Antibody Fv designs against a DUF211 protein

The target was a DUF211 domain-containing protein from Thermoprotei, possibly a single domain of it: MGIKKIVLDVLKMLKGPTIIDVARRLLEIDGIKSVNIKVNEIDVETLTLTITIEGTDIDFNTIKNVIEDLGGVIHSVDEVTATKE

Starting Fv, with heavy (HC) and light (LC) chains each numbered sequentially: VH: QVQLQESGPGLVKPSETLSLTCTVSGGSIGNRNSYWGWIRQPPGKGLEWIGSIRSRRTTSYNPSLKSRVTISVDTSKNQFSLKMNSMTAADTAVYYCARLSPILKRLRRPIIIYLFLYWGQGTLVTVSS VL: QSALTQPPSVSGAPGQRVAISCTGSSANLGDENSVHWYQQLPRTAPKLLIYGNNKTASGVPDRFSGSQSGTSASLVITGLQPEDEADYFCQSQESGSGIVVFGTGTKVTVL

The two are predicted to dock like this:
Amino acid sequence: MGIKKIVLDVLKMLKGPTIIDVARRLLEIDGIKSVNIKVNEIDVETLTLTITIEGTDIDFNTIKNVIEDLGGVIHSVDEVTATKE
Amino acid sequence: QVQLQESGPGLVKPSETLSLTCTVSGGSIGNRNSYWGWIRQPPGKGLEWIGSIRSRRTTSYNPSLKSRVTISVDTSKNQFSLKMNSMTAADTAVYYCARLSPILKRLRRPIIIYLFLYWGQGTLVTVSS
Amino acid sequence: QSALTQPPSVSGAPGQRVAISCTGSSANLGDENSVHWYQQLPRTAPKLLIYGNNKTASGVPDRFSGSQSGTSASLVITGLQPEDEADYFCQSQESGSGIVVFGTGTKVTVL
């Protein structure tokens, strides 16, 4: 049993780590197999992102901590896919 | 460039409901990341935040007004609206719609802080018999 | 209901320096808060001047500056110009709740 896909709405500072850095850092988490990041909106000091994460037994709290360490905030979890295995 | 325009009645009778609409151009209100707010200013007085909505997500209201205020979004018309029940003379004011811009302040963890970057021209609403 | 406190008015001659204070509490103007400043010219909508305590909005002249210390913030206008005659409002956001709070407003008069 585990989370196989999660879609996040994330607000991130313009300055600091890039979305490339975010993707690489998220891929370092055990269980994550792919990360897709789409920039939806650029504002005065922030980016709004859709982050799609796929894998096996995904740990949300680890993802949240990584995003916060990189200067982002999770607005919402927009989609979750969980399966029995 | 985002532009906002308020529309609605300029005169409301006491105890009736105010209904205002803000039409957005130069941007899409349907983006789930959109932030929109209402502010009012009684003649010769200061600014009072009424409430804000993140498109189809969450609403935040001024606690002093929360019991009689509803903010909603109509993505098909690219508009958001304010309804305020039980109007009194004290509610006479210029009503502004605005787009909120988030910034992040980094403390131990980042927090979201909003500022009002784009404002409508304002519409005067008078509450009178 | 709490508001941020500003002096009702300040005045200065052209070329002089004026300062506008904005005072709050630890809940709405402390370490977890930032202050924004708006200029409202007569019969117009407010316009953002300063955000995040001290950052200048696009198109705003260098003579406008902002700062925050403790539970107080300040907007400073150096080299005061006749067109600076307006109302000025500070704004913050209450910690935790996210409630938006505006200052009481300050009228700047150019003598």
């Amino acid at each position: 049993m585990g989370i196989k896909k999660i879609v996040l709405d994330v607000l991130k500072m313009l300055k600091g780590p890039t979305i490339i850095d975010v993707a690489r850092r998220l891929l370092e988490i055990d269980g994550i197999k792919s990360v897709n990041i789409k920039v939806n909106e650029i504002d005065v000091e922030t980016l709004t992102l859709t982050i799609t994460i796929e894998g096996t037994d995904i740990d949300f709290n680890t993802i949240k901590n990584v995003i916060e360490d990189l200067g982002g905030v999770i607005h919402s979890v927009d989609e979750v896919t969980a399966t029995k295995e | 460039q985002v532009q906002l325009q308020e529309s609605g009645p300029g005169l409301v009778k006491p105890s009736e409901t105010l209904s205002l609409t803000c039409t957005v151009s130069g941007g899409s209100i349907g983006n789930r990341n959109s932030y929109w707010g209402w502010i009012r200013q009684p003649p010769g007085k200061g600014l009072e935040w009424i409430g804000s909505i993140r498109s189809r997500r969450t609403t935040s209201y001024n606690p002093s007004l929360k019991s009689r205020v509803t903010i909603s979004v109509d993505t098909s018309k690219n508009q958001f609206s304010l309804k305020m029940n039980s109007m009194t003379a004290a509610d006479t004011a210029v009503y502004y719609c605005a787009r909120l811009s988030p910034i992040l302040k980094r403390l131990r963890r980042p927090i979201i802080i909003y500022l009002f970057l784009y404002w409508g021209q304002g519409t005067l609403v008078t509450v009178s018999s | 209901q709490s508001a941020l406190t500003q002096p009702p008015s300040v005045s200065g001659a052209p070329g002089q320096r004026v300062a506008i204070s904005c005072t709050g509490s630890s809940a709405n103007l402390g370490d977890e808060n930032s202050v924004h400043w708006y200029q409202q010219l007569p019969r117009t909508a407010p316009k953002l001047l300063i955000y995040g305590n001290n950052k200048t909005a696009s198109g705003v002249p260098d003579r406008f500056s902002g700062s925050q210390s403790g539970t107080s913030a300040s907007l400073v206008i150096t080299g005061l110009q006749p067109e600076d005659e307006a109302d000025y409002f500070c704004q913050s956001q209450e910690s935790g709740s996210g409630i938006v709070v505006f200052g009481t407003g300050t009228k700047v008069t150019v003598l």

All structures and binding outcomes here were computed rather than measured.

1. HC R99M, L100Y and S101E, all in CDR-H3, were together predicted to be very harmful. HC R99 had formed salt bridges with target E41 and D43, and HC S101 had hydrogen-bonded to that same aspartate, while HC L100 had no lasting contact. The variant could not be placed reliably, but removing a positive charge and adding a negative one probably clashed with this acidic patch.

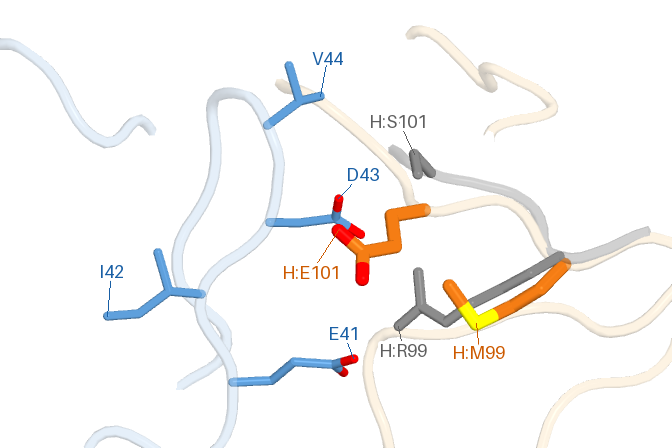
HC R99M and S101E overlaid on the earlier pose near target E41 and D43, with old side chains gray, new ones orange and target residues blue. Only one of the repeated predictions is pictured each time, with dashes for its possible hydrogen bonds; some don't hold up in repeat predictions, and the text doesn't count them.

2. HC R32K, P110Y and Y114N made little difference in silico, so the starting Fv remained the working design. In CDR-H1, the lysine kept the salt bridge to target D78 but lost the hydrogen bond to T50. In CDR-H3, the new tyrosine lay against target M13, G71 and V73, where proline had met E68 and V73. HC Y114N removed only a glancing contact with target H75.

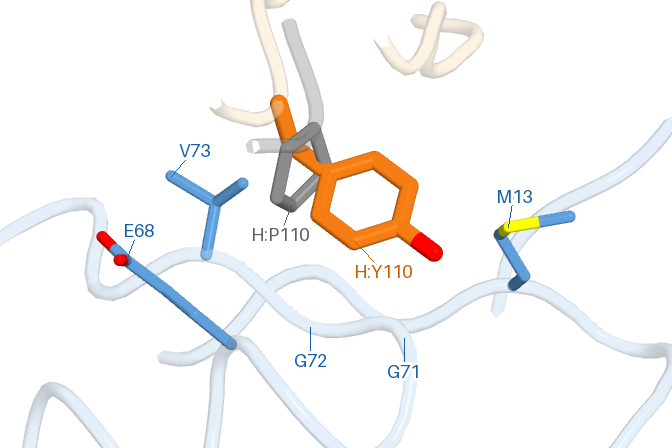
HC P110Y beside target M13, E68, G71 and V73.

3. The combination of HC R99K, L100G and R106Y was predicted to be harmless, but was not kept. Lysine preserved the salt bridges to target E41 and D43, suggesting that charge mattered more there than arginine's shape, and the glycine made no steady contact. HC R106Y traded backbone hydrogen bonds at target E68 and D69 for ones at G71 and G72, and added packing against M13 and G71.

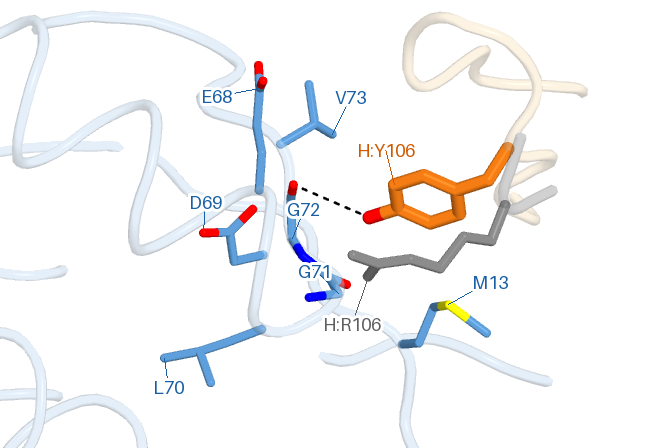
HC R106Y with target M13 and the stretch from E68 to V73.

4. With HC N33D, HC R106S and LC Y51F, the computed result was about unchanged, and none was carried forward. The aspartate still rested on target T48 but brought like charge near D9 and E41. The serine gave up the backbone bonds to target E68 and D69, and the framework phenylalanine packed against target V44 and E45 without tyrosine's hydrogen bond. The contacts did not explain why these losses were tolerated.

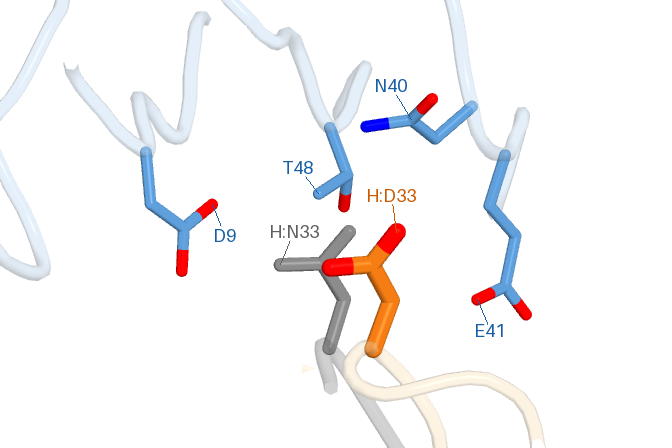
HC N33D near target D9, E41 and T48.

5. A design carrying HC N31S, N33G and I112E far outperformed the start in silico and became the working design. In CDR-H3, isoleucine had packed against target L11, V73 and H75. Glutamate left V73 but kept the others and added a hydrogen bond to H75, a plausible partner for a carboxylate. The smaller CDR-H1 residues drew back from target N40 and T48. HC R54 lost its salt bridge to target D9, and HC P102 its backbone bond to target T46. No single change could be credited.

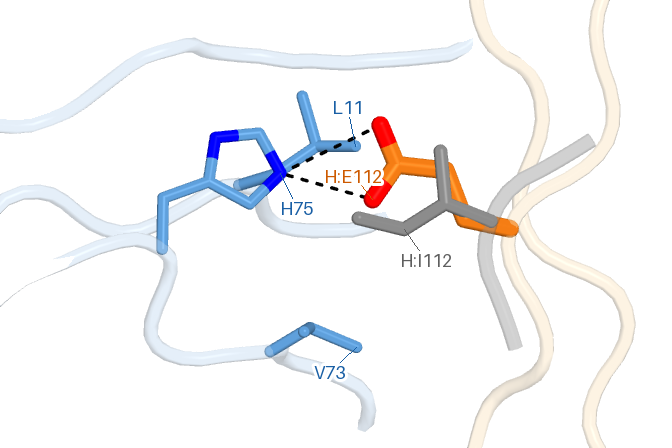
HC I112E among target L11, V73 and H75.

6. HC R32H, L104F and L117T were computed to be strongly unfavorable. The histidine leaned on target D9, giving up arginine's hydrogen bond to T50 and salt bridge to D78. The phenylalanine kept leucine's contacts and added target V73, whereas the threonine only grazed target V44, where leucine had packed. Lost charge pairing and weaker packing were plausible causes, though the bulkier ring could also have contributed.

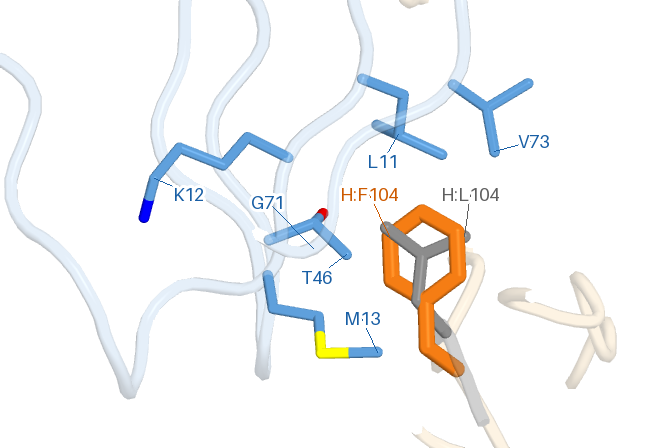
HC L104F against target L11, K12, M13, T46 and V73.

7. On its own, HC S101G was predicted to be very harmful. Glycine removed the hydroxyl that hydrogen-bonded to target D43 and may also have loosened CDR-H3. The salt bridge between HC R54 and target D9 returned but did not compensate.

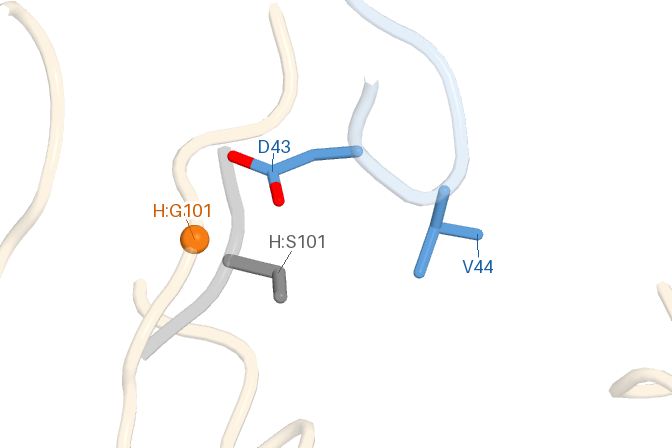
HC S101G next to target D43 and V44.

8. The design with HC S55Y, S101N and E112S underperformed badly in silico. HC position 55, in CDR-H2, had no lasting contact before or after. The asparagine still hydrogen-bonded to target D43, and the new serine to target H75, but the serine lacked glutamate's packing against target L11. HC I103 and L117 also lost their packing against target E45 and V44, respectively, suggesting that hydrogen bonds were insufficient without the surrounding fit.

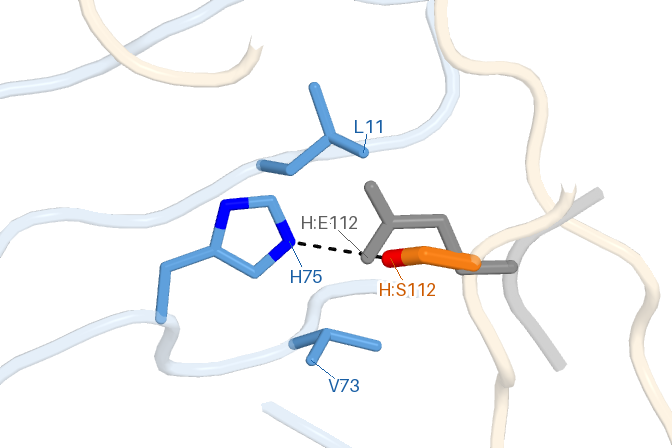
HC E112S with target L11, V73 and H75.

9. Together, HC S101G, E112I and I113A were computed to be highly unfavorable. Glycine again lost the bond to target D43. The restored isoleucine regained target V73 but could not hydrogen-bond to H75, and HC position 113 stayed out of steady contact. Since HC S101G alone had been very harmful in silico, this design did not establish the value of the glutamate.

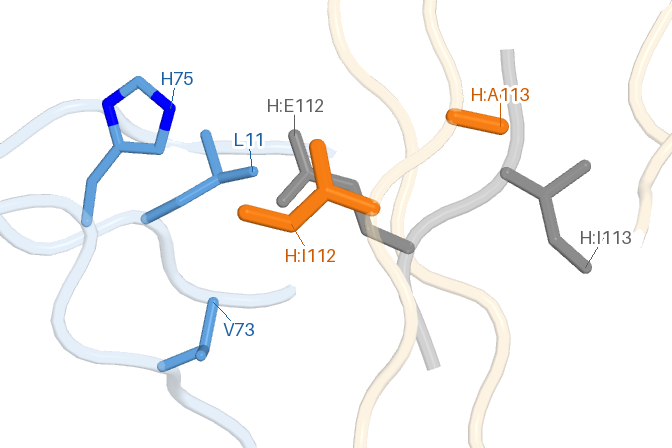
HC E112I and I113A, shown with target L11, V73 and H75.

10. HC R109K, HC L117K and LC Y51R were predicted to be markedly harmful. Yet each gained a salt bridge, to target E68, D43 and E45 respectively. Packing against target V44 persisted, as did the like charge between HC position 109 and target K64. The contacts offered no clear explanation, although holding charged groups against a valine may have cost more in lost hydration than the bridges repaid.

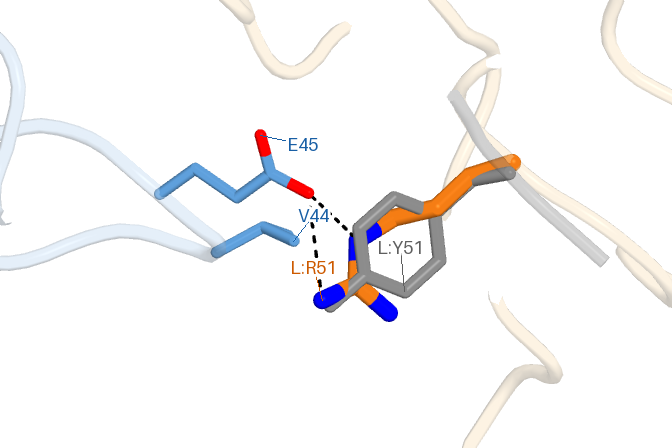
LC Y51R beside target V44 and E45.

11. A design combining HC I103Y, R106L and P110K greatly underperformed the working design in silico. The isoleucine had packed against target E45, the arginine had contacted target M13 and the D69 backbone, and the proline had covered target E68, G71 and V73. No dependable binding arrangement emerged, leaving the role of each CDR-H3 change unresolved.

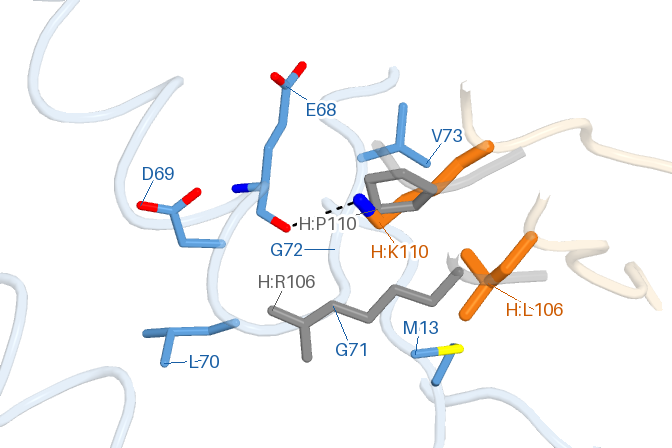
HC P110K and R106L with target M13, E68, D69 and V73.

12. The single change HC P110L was predicted to be helpful and entered the working design. Leucine kept proline's contacts with target G71 and V73 and exchanged E68 for G72. A nonpolar side chain plausibly suited this patch, where glycines leave the backbone accessible. Nearby, HC R106 gained a hydrogen bond to the backbone of target E68 and moved off M13, so the benefit may have been partly indirect.

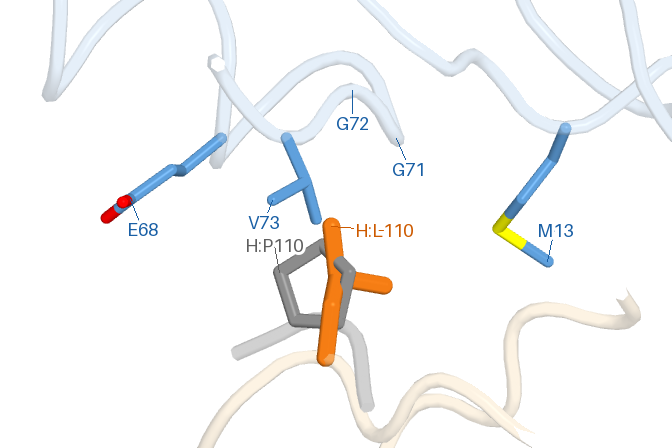
HC P110L near target E68, G71, G72 and V73.

13. HC L104E was computed to be severely unfavorable. Leucine had nestled among target L11, K12, M13 and T46, and the variant had no trustworthy placement on the target. Burying a carboxylate against this largely nonpolar surface was probably too costly.

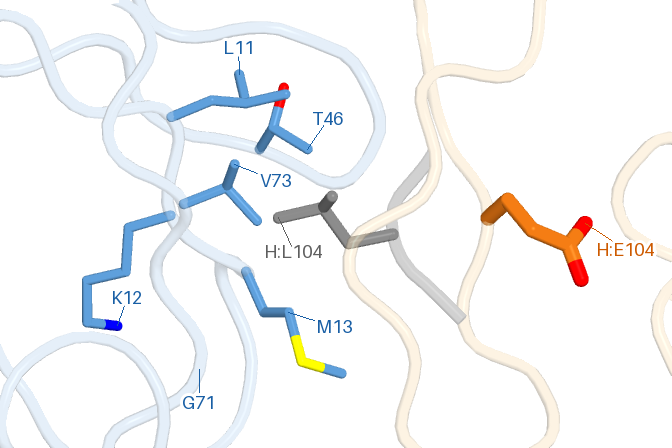
HC L104E overlaid on the earlier pose, with target L11, K12, M13 and T46.

14. LC L29I was neutral in silico and was not retained. Neither side chain at this CDR-L1 position made lasting contact with the target, consistent with the lack of effect.

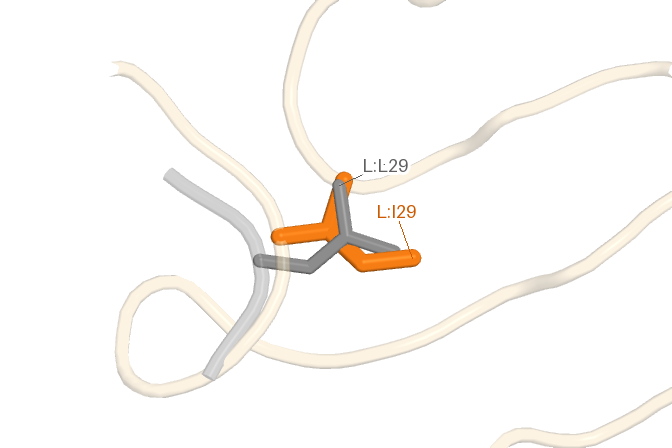
LC L29I, with no target residue near enough to draw.

15. HC L115F, LC S34Y and LC S97T were computed to be favorable, and all joined the working design. The larger phenylalanine in CDR-H3 reached target V44, a nonpolar contact that leucine had not made. The changed LC positions, in CDR-L1 and CDR-L3, remained without steady contacts, and LC K55 lost its salt bridge to target E45. The new packing was a plausible contributor, but was never tested alone.

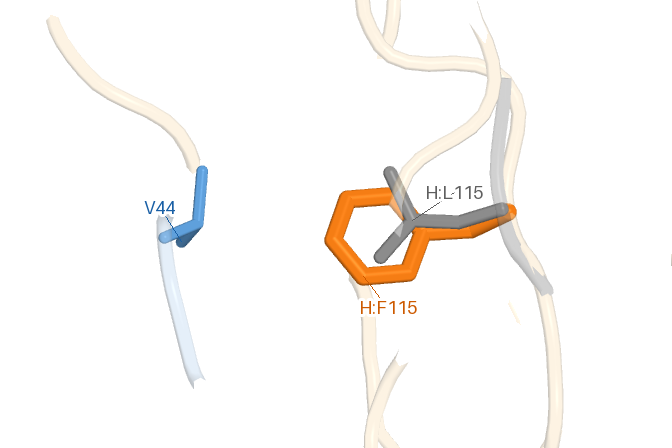
HC L115F beside target V44.

16. HC G33R, S101G and L110P were predicted to be very harmful. HC G33 had only brushed target E41, D43 and T48. The other changes removed the hydroxyl that bound target D43 and the leucine that covered target G71, G72 and V73. The complex could not be modelled with confidence, and because designs 7 and 12 had already favored that serine and leucine, the arginine's own effect remained unknown.

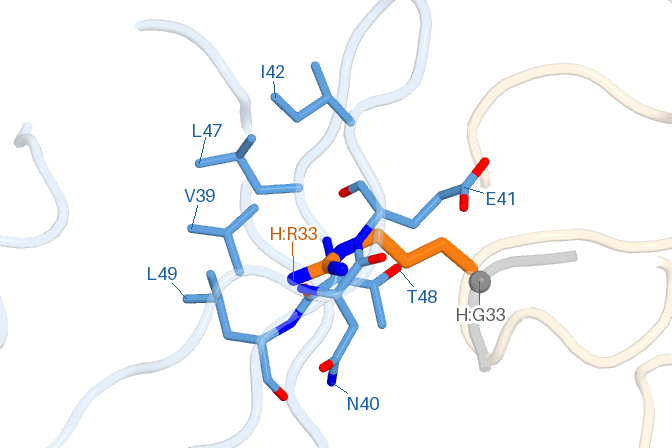
HC G33R overlaid on the earlier pose near target N40, E41 and T48.

Design 15 was the best overall and far outperformed the start in silico, with a confidently predicted interface. It carried HC N31S, N33G, P110L, I112E and L115F, plus LC S34Y and S97T.

Its sequence was: VH: QVQLQESGPGLVKPSETLSLTCTVSGGSIGSRGSYWGWIRQPPGKGLEWIGSIRSRRTTSYNPSLKSRVTISVDTSKNQFSLKMNSMTAADTAVYYCARLSPILKRLRRLIEIYFFLYWGQGTLVTVSS VL: QSALTQPPSVSGAPGQRVAISCTGSSANLGDENYVHWYQQLPRTAPKLLIYGNNKTASGVPDRFSGSQSGTSASLVITGLQPEDEADYFCQSQESGTGIVVFGTGTKVTVL

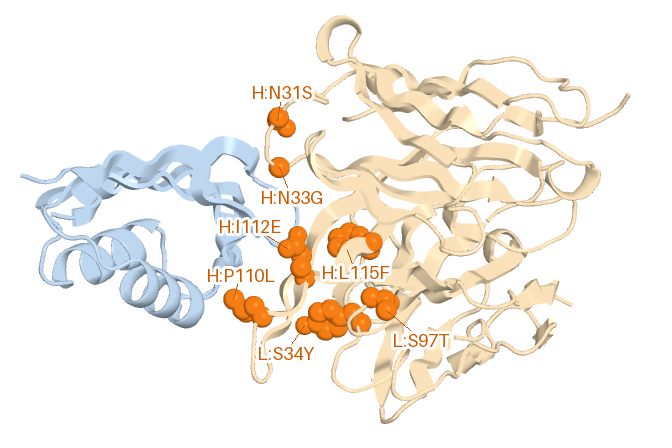
The whole final complex, with the target pale blue, the binder pale orange and side chains that differ from the start as orange spheres.

The predictions favored an interface carried mainly by CDR-H3, with positive charges and hydrogen-bond donors facing the target's acids. Target E41 and D43 were matched by arginine or lysine at HC 99, and D43 by serine at HC 101, the best-supported polar contact. HC R32 and R57 paired with target D78. HC R54 and E112 hydrogen-bonded to target H75, although the glutamate's benefit was never separated from that of the small residues at HC 31 and 33.

Elsewhere, the predictions favored nonpolar packing: leucine at HC 104 against target L11 and M13, leucine at HC 110 over target G71 to V73, and, less certainly, HC F115 and L117 against target V44. They argued most directly against glycine at HC 101 and an acidic side chain at HC 104. Combinations that reversed the charge facing target D43 or put positive charges around V44 also fared poorly, and additional salt bridges were no guarantee of better predicted binding.